# Designing a minibinder against a metallo-beta-lactamase domain protein

A tyrosine on one strand of the target, flanked by nearby phenylalanines and a leucine, marked the site explored here. The target was a metallo-beta-lactamase domain-containing protein from Bacteroidota, and the binder was a 91-residue, mostly helical miniprotein. All structures and binding effects came from computer prediction, not measurement.

Target sequence: MELKILGSSSKGNCYLLDNGKEALMIECGIAFKNVQKAVDFDITRIKACIISHEHGDHAKHVKRCLDAMIPCYMSDGTRNALGLASHPLAHAMTENVLHKIGNFGVLPFDTEHDAAQPFGFLIAHPECGTVLFATDTYYLQYTFDGLNNILIECNYRQDILDANVEAGLIPAKLRARTMKSHCSFETCKEILQANDLSEVHNIVLIHLSDGNSNAVEFQQGIADLTHKIVTVARSGMTINFNKSPF

Starting binder: MLDVLWRRGYWGWALELLGKMRPKSPRRARARRILIRAVRRMRREAGDRAAQRRILAEALEEVERDGDPYAIRVMRRFVERWGEEEARARR

Computed backbone of the complex, before any changes:
Amino acid sequence: MELKILGSSSKGNCYLLDNGKEALMIECGIAFKNVQKAVDFDITRIKACIISHEHGDHAKHVKRCLDAMIPCYMSDGTRNALGLASHPLAHAMTENVLHKIGNFGVLPFDTEHDAAQPFGFLIAHPECGTVLFATDTYYLQYTFDGLNNILIECNYRQDILDANVEAGLIPAKLRARTMKSHCSFETCKEILQANDLSEVHNIVLIHLSDGNSNAVEFQQGIADLTHKIVTVARSGMTINFNKSPF
Amino acid sequence: MLDVLWRRGYWGWALELLGKMRPKSPRRARARRILIRAVRRMRREAGDRAAQRRILAEALEEVERDGDPYAIRVMRRFVERWGEEEARARR
Repeated sequence: MELKILGSSSKGNCYLLDNGKEALMIECGIAFKNVQKAVDFDITRIKACIISHEHGDHAKHVKRCLDAMIPCYMSDGTRNALGLASHPLAHAMTENVLHKIGNFGVLPFDTEHDAAQPFGFLIAHPECGTVLFATDTYYLQYTFDGLNNILIECNYRQDILDANVEAGLIPAKLRARTMKSHCSFETCKEILQANDLSEVHNIVLIHLSDGNSNAVEFQQGIADLTHKIVTVARSGMTINFNKSPF
Repeated sequence: MLDVLWRRGYWGWALELLGKMRPKSPRRARARRILIRAVRRMRREAGDRAAQRRILAEALEEVERDGDPYAIRVMRRFVERWGEEEARARR
């Protein structure tokens, strides 16, 4: 099992869990041509796309995915916000209900974000084990046992955000919105510390802010805290996402 | 090569994954306990749709008596969709 990162920023988010026989697409915020290239144009290998919420950097290309006959799974609130309630390939997901997608199991849970009905995902597959996907949220309502791989938002650090406001590089209104809608470096550390990480192979930091983050310091800080393999997501990365490193 | 979860069928797999989620609030913990108990009963009655409908009705009544709007919404949505997801997963 590999994690392929097609994008992880405000410009667009899209990830693939791909073993060469079947793939799960997570988010559709990246131009579909990049998805096609990432699977060597074997589109039928993509069993579905799961979408956390309706914001453009996560869902902008959903119609292109549907036109390519890729089923898309999202909350009913997200489906309604995208105007997809009548589309035969746009499926509603329900929190705490298991959805089988090929050999992937997807269990959505509610998150805290400025959206109609945002989800995080607990994803299971024999090859990658149990994967946590948590984006665009400042709080998780759950802790999770037996995690093998983690994708977690690490958008900004408070001191960098504050310095950028004081320097006049961003407006104070944007700071307030960022704090309500994104996971800080400080909150990301708290979330990771609250979870049992003993079985974790990879921690992938996703959705870093272009101007309010520091990839090197974030990677090092989480690696020092967790003693795990920590990667900051960048477009074009492929990561070994097997259940264990062995 | 296949995970033991797939060999247990839909309900066994649902129990495994739900068991990995630990709610931080007492209300969510209570709702989860009711849901897990319902899913265990559903697994025992696999193939008996009438018995499964009764189990879900009883679980929904319990959650409604508790009065937590989140738990009521989650259980109602689960009742609406369980048959569709189970049928899809059996393939």

That tyrosine, target Y142, lay against the binder's short strand, while binder helices 2 and 5 flanked target residues T94 to K100. Each round made substitutions in the incumbent, the best binder so far, and was compared with it.

## Round 1: G9E/W13Y

Binder G9, in a loop, had no steady contact, while W13 in helix 2 rested on target L98, K100, F104 and G105. Predicted affinity was lower, so the starting design stayed.

Y13 hydrogen-bonded to the target's A124 backbone but left K100 and F104, and E9 found no partner. Binder Y10 also lost its hold on target L98, which may explain the drop.

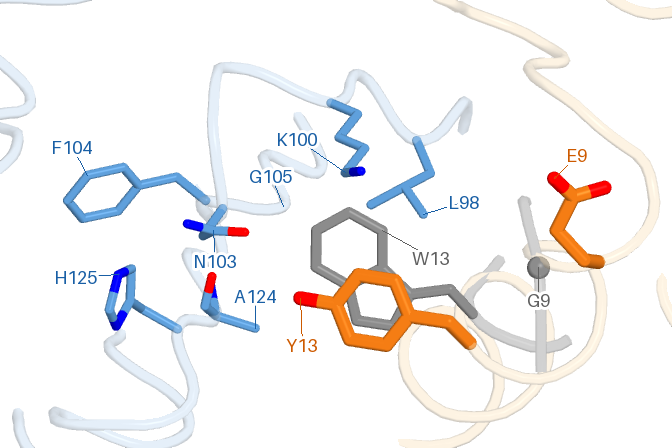
W13Y and G9E near target L98, K100 and F104, with old side chains gray, new ones orange and target residues blue. These views use one predicted model apiece and draw its polar contacts as dashes; the text goes by what most predictions agree on, which may be fewer bonds.

## Round 2: M21Q/R22A/R81K

On the binder's strand, M21 sat among target L107, F109, Y142 and F144, and R22 formed backbone bonds with target T143 and a salt bridge with D145. R81 in helix 5 touched target T94. The variant was a far poorer predicted binder and was dropped.

It could not be placed reliably. A polar amide in a hydrophobic pocket and a missing salt bridge were both plausible causes.

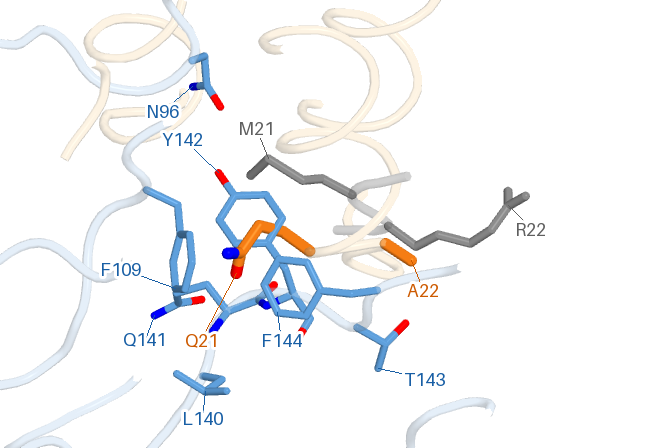
M21Q and R22A near target F109, Y142 and F144, with the variant overlaid on the earlier pose.

## Round 3: A14K/R77L/R81M

Binder A14 in helix 2 lay against target L98. In helix 5, R77 paired with target E95, and both R77 and R81 touched T94. These substitutions were expected to hurt badly and were not kept.

No dependable pose emerged. A long, charged lysine may not fit where alanine met leucine, though its effect was not isolated.

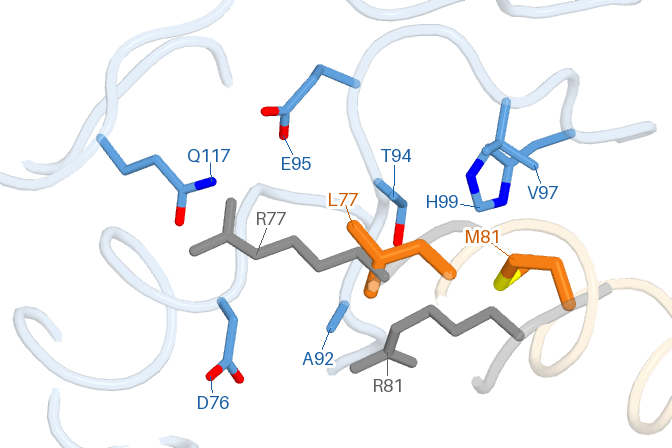
R81M and R77L near target T94, E95 and V97.

## Round 4: W13Y/M21L

Binder W13 covered the target's L98 patch, and M21 filled the pocket beside Y142. The pair underperformed in silico, leaving the incumbent in place.

L21 kept methionine's partners, while Y13 again traded target K100 and F104 for A124. Contacts with target Y139, N96 and V97 also slipped, so the cost may have been spread out.

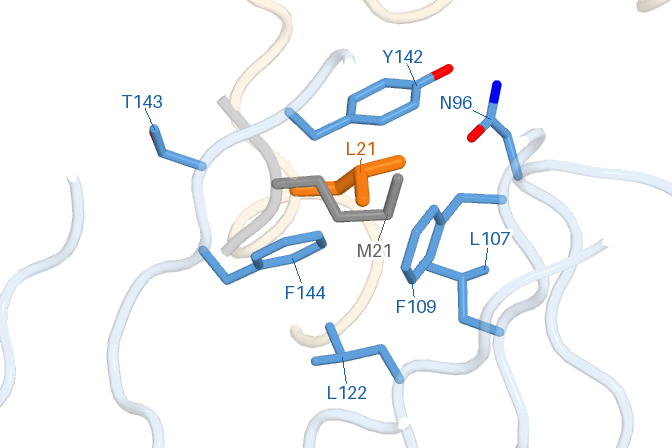
M21L among target L107, F109, Y142 and F144.

## Round 5: L18K/M21F/R77N

Binder L18 in helix 2 touched target N96 and L107, beside M21 in its pocket, and R77 paired with target E95. The prediction ranked this set far worse, and it was discarded.

The binding pose was uncertain. Lysine may have put charge against target L107, or the rigid phenylalanine may have crowded the pocket.

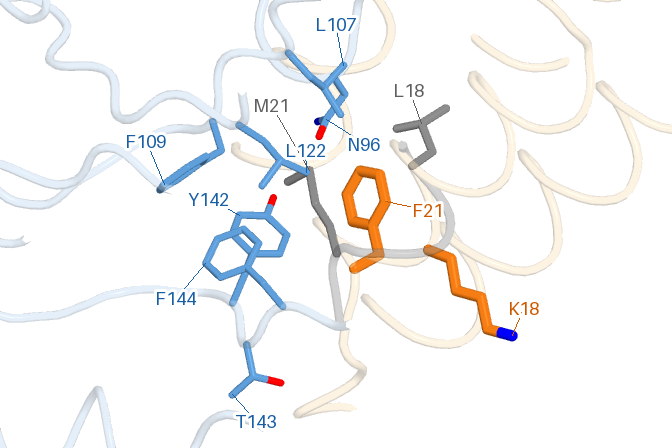
M21F and L18K near target L107, F109 and Y142, overlaid on the earlier pose.

## Round 6: P23S/R28G/R77K

Binder P23 rested on target Y142. R28 in helix 3 formed a salt bridge with target D110 and hydrogen bonds with Q141 and Y142, while R77 paired with E95. Predicted affinity was essentially unchanged, and the incumbent stayed.

S23 still met Y142, G28 lost arginine's network, and K77 only grazed the target. Binder R73 and R32 picked up target D110 and Y142, respectively, perhaps compensating.

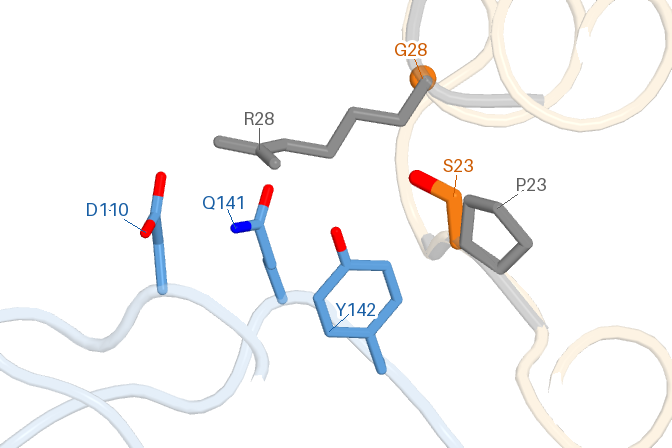
R28G and P23S beside target D110, Q141 and Y142.

## Round 7: W13Y/A31L/D48S

Binder W13 lay on the target's L98 patch, whereas A31 in helix 3 and D48 in a loop had no steady contacts. The trio outperformed in silico and became the incumbent.

Here Y13 kept target K100 and hydrogen-bonded to the backbones of G105 and A124. L31 brushed target N96, and S48 made no steady contact. Because W13Y had also appeared in two poorer variants, its value probably depended on the accompanying substitutions.

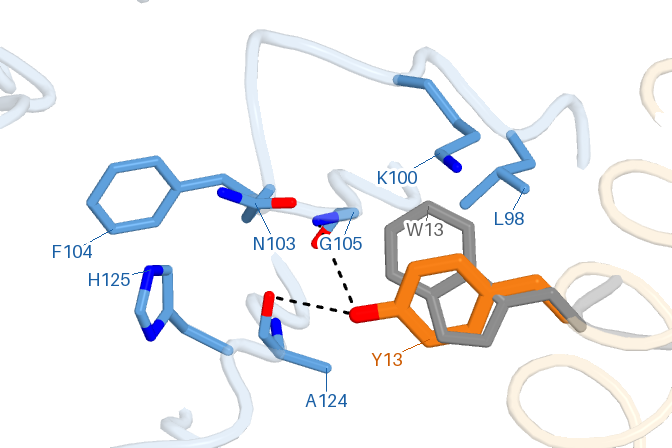
W13Y near target L98, K100, G105 and A124.

## Round 8: Y10I/L31S/R73D

Binder Y10 in helix 2 lay on target L98 and K100 and hydrogen-bonded to the L98 backbone. L31 grazed target N96, and R73 in helix 5 had no steady partner. Predicted affinity fell sharply, so none was retained.

I10 scarcely reached L98, and S31 and D73 made no steady contact. Losing tyrosine's ring and hydroxyl was a likely cause, though an aspartate on the helix facing acidic target residues may have contributed.

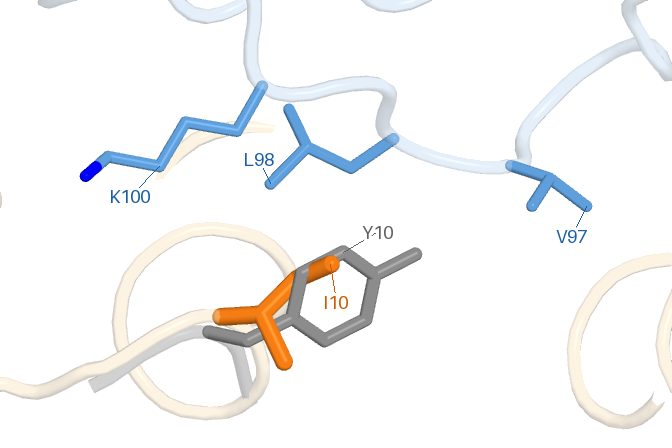
Y10I beside target V97, L98 and K100.

## Round 9: R44A/M75F/R81Q

Binder R44 in helix 3 and M75 in helix 5 had no steady target contacts. R81 touched target A92, T94 and V97 and paired with D76, but sat near the positive target R79. This was a better predicted binder, and all three substitutions were carried forward.

Q81 hydrogen-bonded to target H99 and the L98 backbone, while binder Y13 gained target N103 and F104. A neutral amide plausibly avoided repulsion while supplying polar bonds. A44 and F75 stayed off the interface but could have acted through the fold.

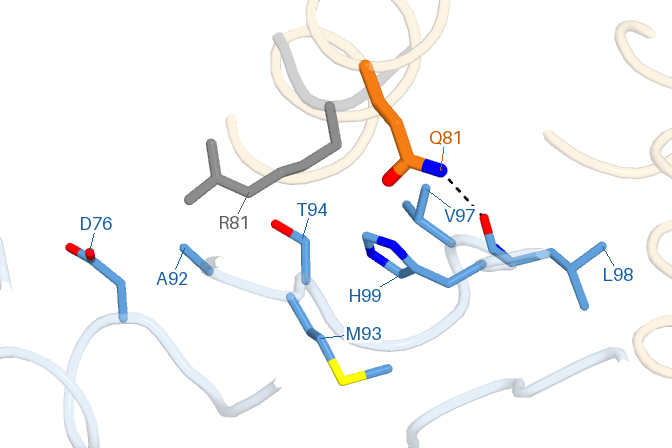
R81Q near target D76, L98 and H99.

## Round 10: E16K/L17F/L31Q

In binder helix 2, E16 skimmed target T130, and L17 nestled against L107, L122 and A124. Binder L31 brushed target N96. The variant ranked far worse in the prediction and was set aside.

F17 additionally reached target L98 and G105, while K16 and Q31 had no steady partners. Binder Y10 and Y13 lost target K100 and N103, respectively, suggesting that the larger ring disturbed its neighbours. More contact need not mean a better fit.

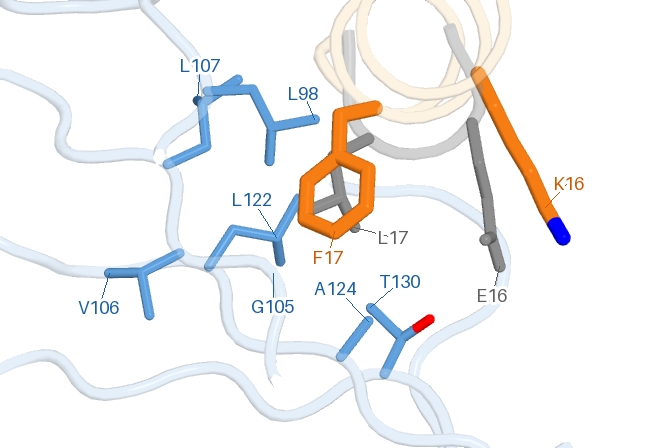
L17F and E16K near target L107, L122, A124 and T130.

## Round 11: L18E/M21Q/K24I

Binder L18 and M21 both touched target L107, and K24, just past the strand, hydrogen-bonded to the backbones of target L140 and Q141. The set was expected to hurt severely, and the incumbent stood.

No trustworthy pose was found. As in rounds 2 and 5, polar side chains had been introduced over a hydrophobic surface, a likely but unisolated cause.

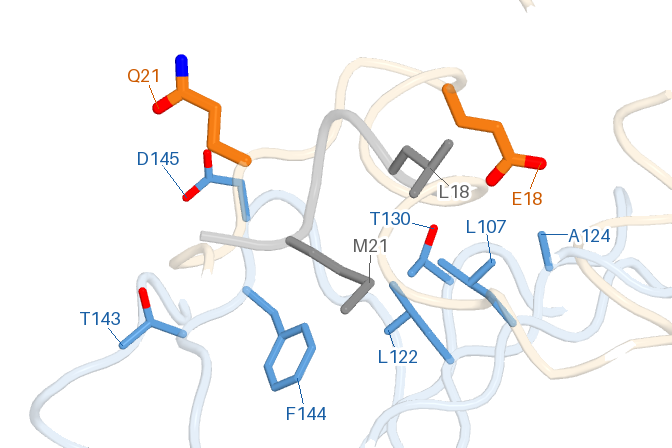
M21Q and L18E near target L107, L122 and F144, overlaid on the earlier pose.

## Round 12: M21L/R77A

Binder M21 touched target L107, F109, L122, Y142 and F144. R77, no longer paired with target E95, touched only T94. Predicted affinity was higher, making this the incumbent.

L21 kept all those partners except L122, and A77 still met T94. The contacts did not explain the gain, and round 4 argued against crediting leucine alone.

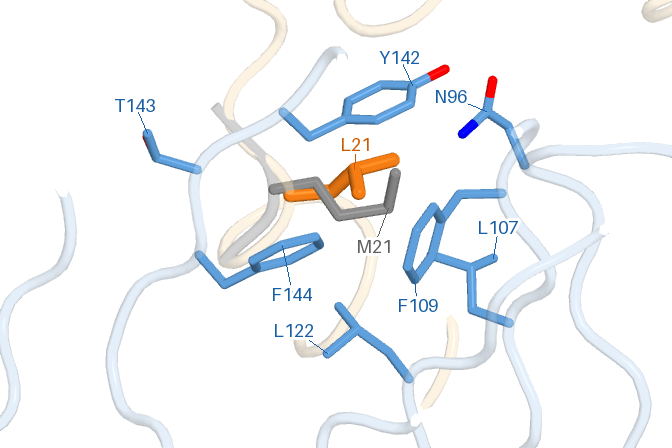
M21L in the pocket of target L107, F109, Y142 and F144.

## Round 13: Y13S/K20N/L35H

Binder Y13 spanned target L98, K100, N103 to G105, and A124. K20 in helix 2 bonded to target T130 and the D145 backbone, and L35 in helix 3 touched target N96. The variant underperformed in silico and was not adopted.

S13 only brushed L98, N20 kept D145 but lost T130, and H35 still touched N96. Binder L17 and L18 also shed contacts, suggesting that the shorter side chains loosened helix 2.

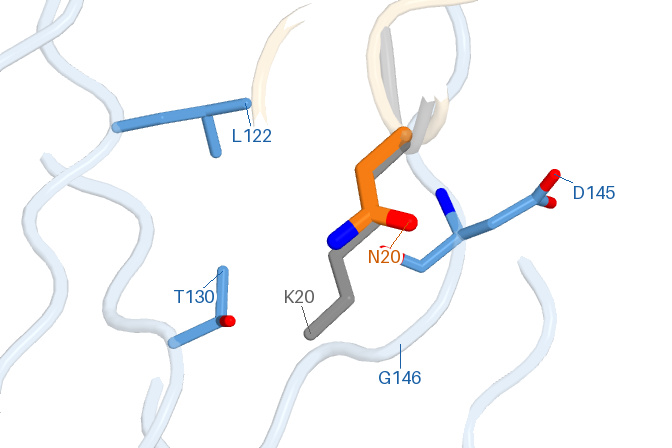
K20N near target T130, D145 and G146.

## Round 14: Y13F/G19A/K24Q

Binder Y13 hydrogen-bonded to the target's N103 backbone, G19 in helix 2 grazed target D145, and K24 bonded to the L140 and Q141 backbones. The result was a poorer predicted binder, so the incumbent held.

F13 lost target K100 and N103, A19 still grazed D145, and Q24 exchanged the L140 bond for one to T143. The missing hydroxyl or lysine amine could have been responsible.

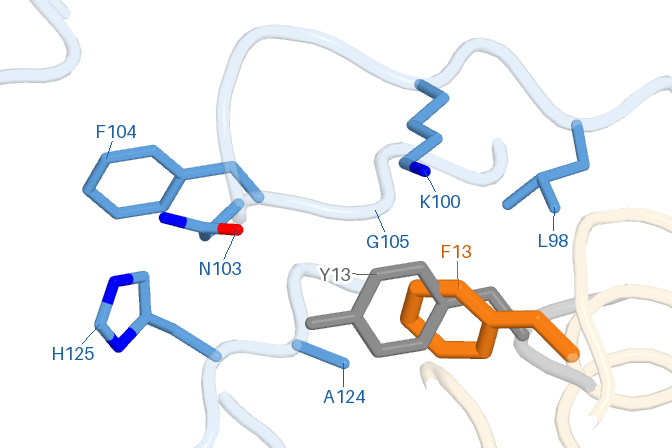
Y13F near target L98, K100, N103 and F104.

## Round 15: G9E/K20R/R49V

Binder G9 lightly touched target K100, K20 engaged T130 and D145, and R49 in helix 4 had no steady contact. The variant ranked about level in the prediction and was not carried forward.

E9 formed a salt bridge with target K100, R20 added a bond to the G146 backbone, and V49 stayed off the interface. Binder L21 lost target L107, perhaps offsetting these additions.

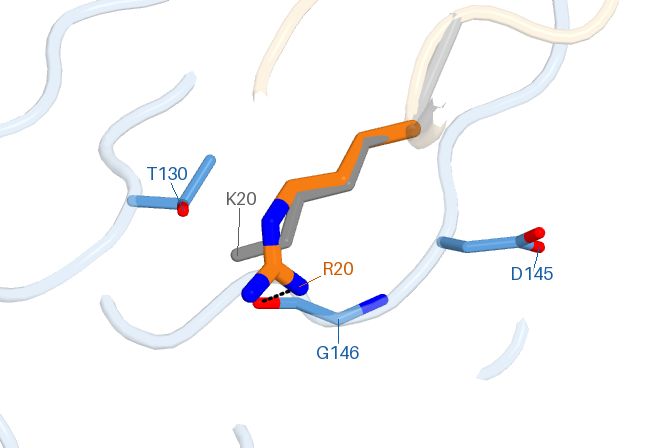
K20R beside target T130, D145 and G146.

## The resulting design

The best design came from round 12 and carried W13Y/M21L/A31L/R44A/D48S/M75F/R77A/R81Q. It was a far better predicted binder than the start, with a confidently modelled interface.

Final binder: MLDVLWRRGYWGYALELLGKLRPKSPRRARLRRILIRAVRRMRAEAGSRAAQRRILAEALEEVERDGDPYAIRVFRAFVEQWGEEEARARR

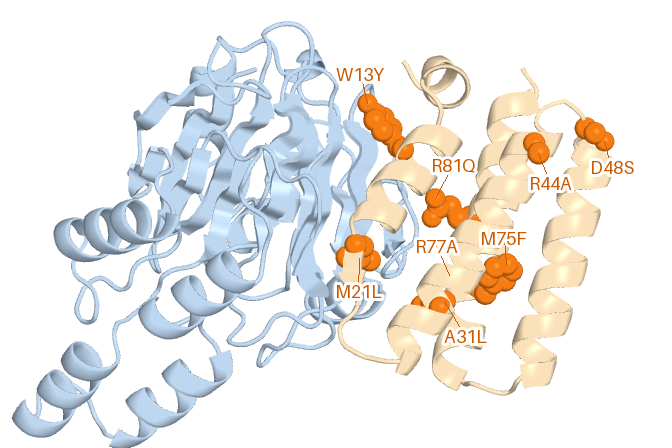
The final complex, with the target pale blue, the binder pale orange and substituted side chains as orange spheres.

## What this target wants

Since substitutions always came in groups, these preferences are inferences. The predictions favored an aliphatic core: leucine at binder 17 and 18 over target L107, and leucine or methionine at 21 against F109, Y142 and F144. Beside it, binder 20 to 24 formed backbone hydrogen bonds along target Q141 to D145, with lysine or arginine at 20 reaching T130, R22 pairing with D145, and K24 bonding to L140.

Around target L98 and K100, they favored tyrosine at binder 10, a small residue at 14, and a hydrogen-bonding aromatic at 13, where tyrosine's merit depended on context. Neutral glutamine at binder 81 suited target H99 and the L98 backbone, while the arginines at 28 and 77 appeared replaceable.

The predictions argued against polar or charged side chains at binder 14, 18 and 21, phenylalanine at 17 or 21, and removing the rings at 10 and 13.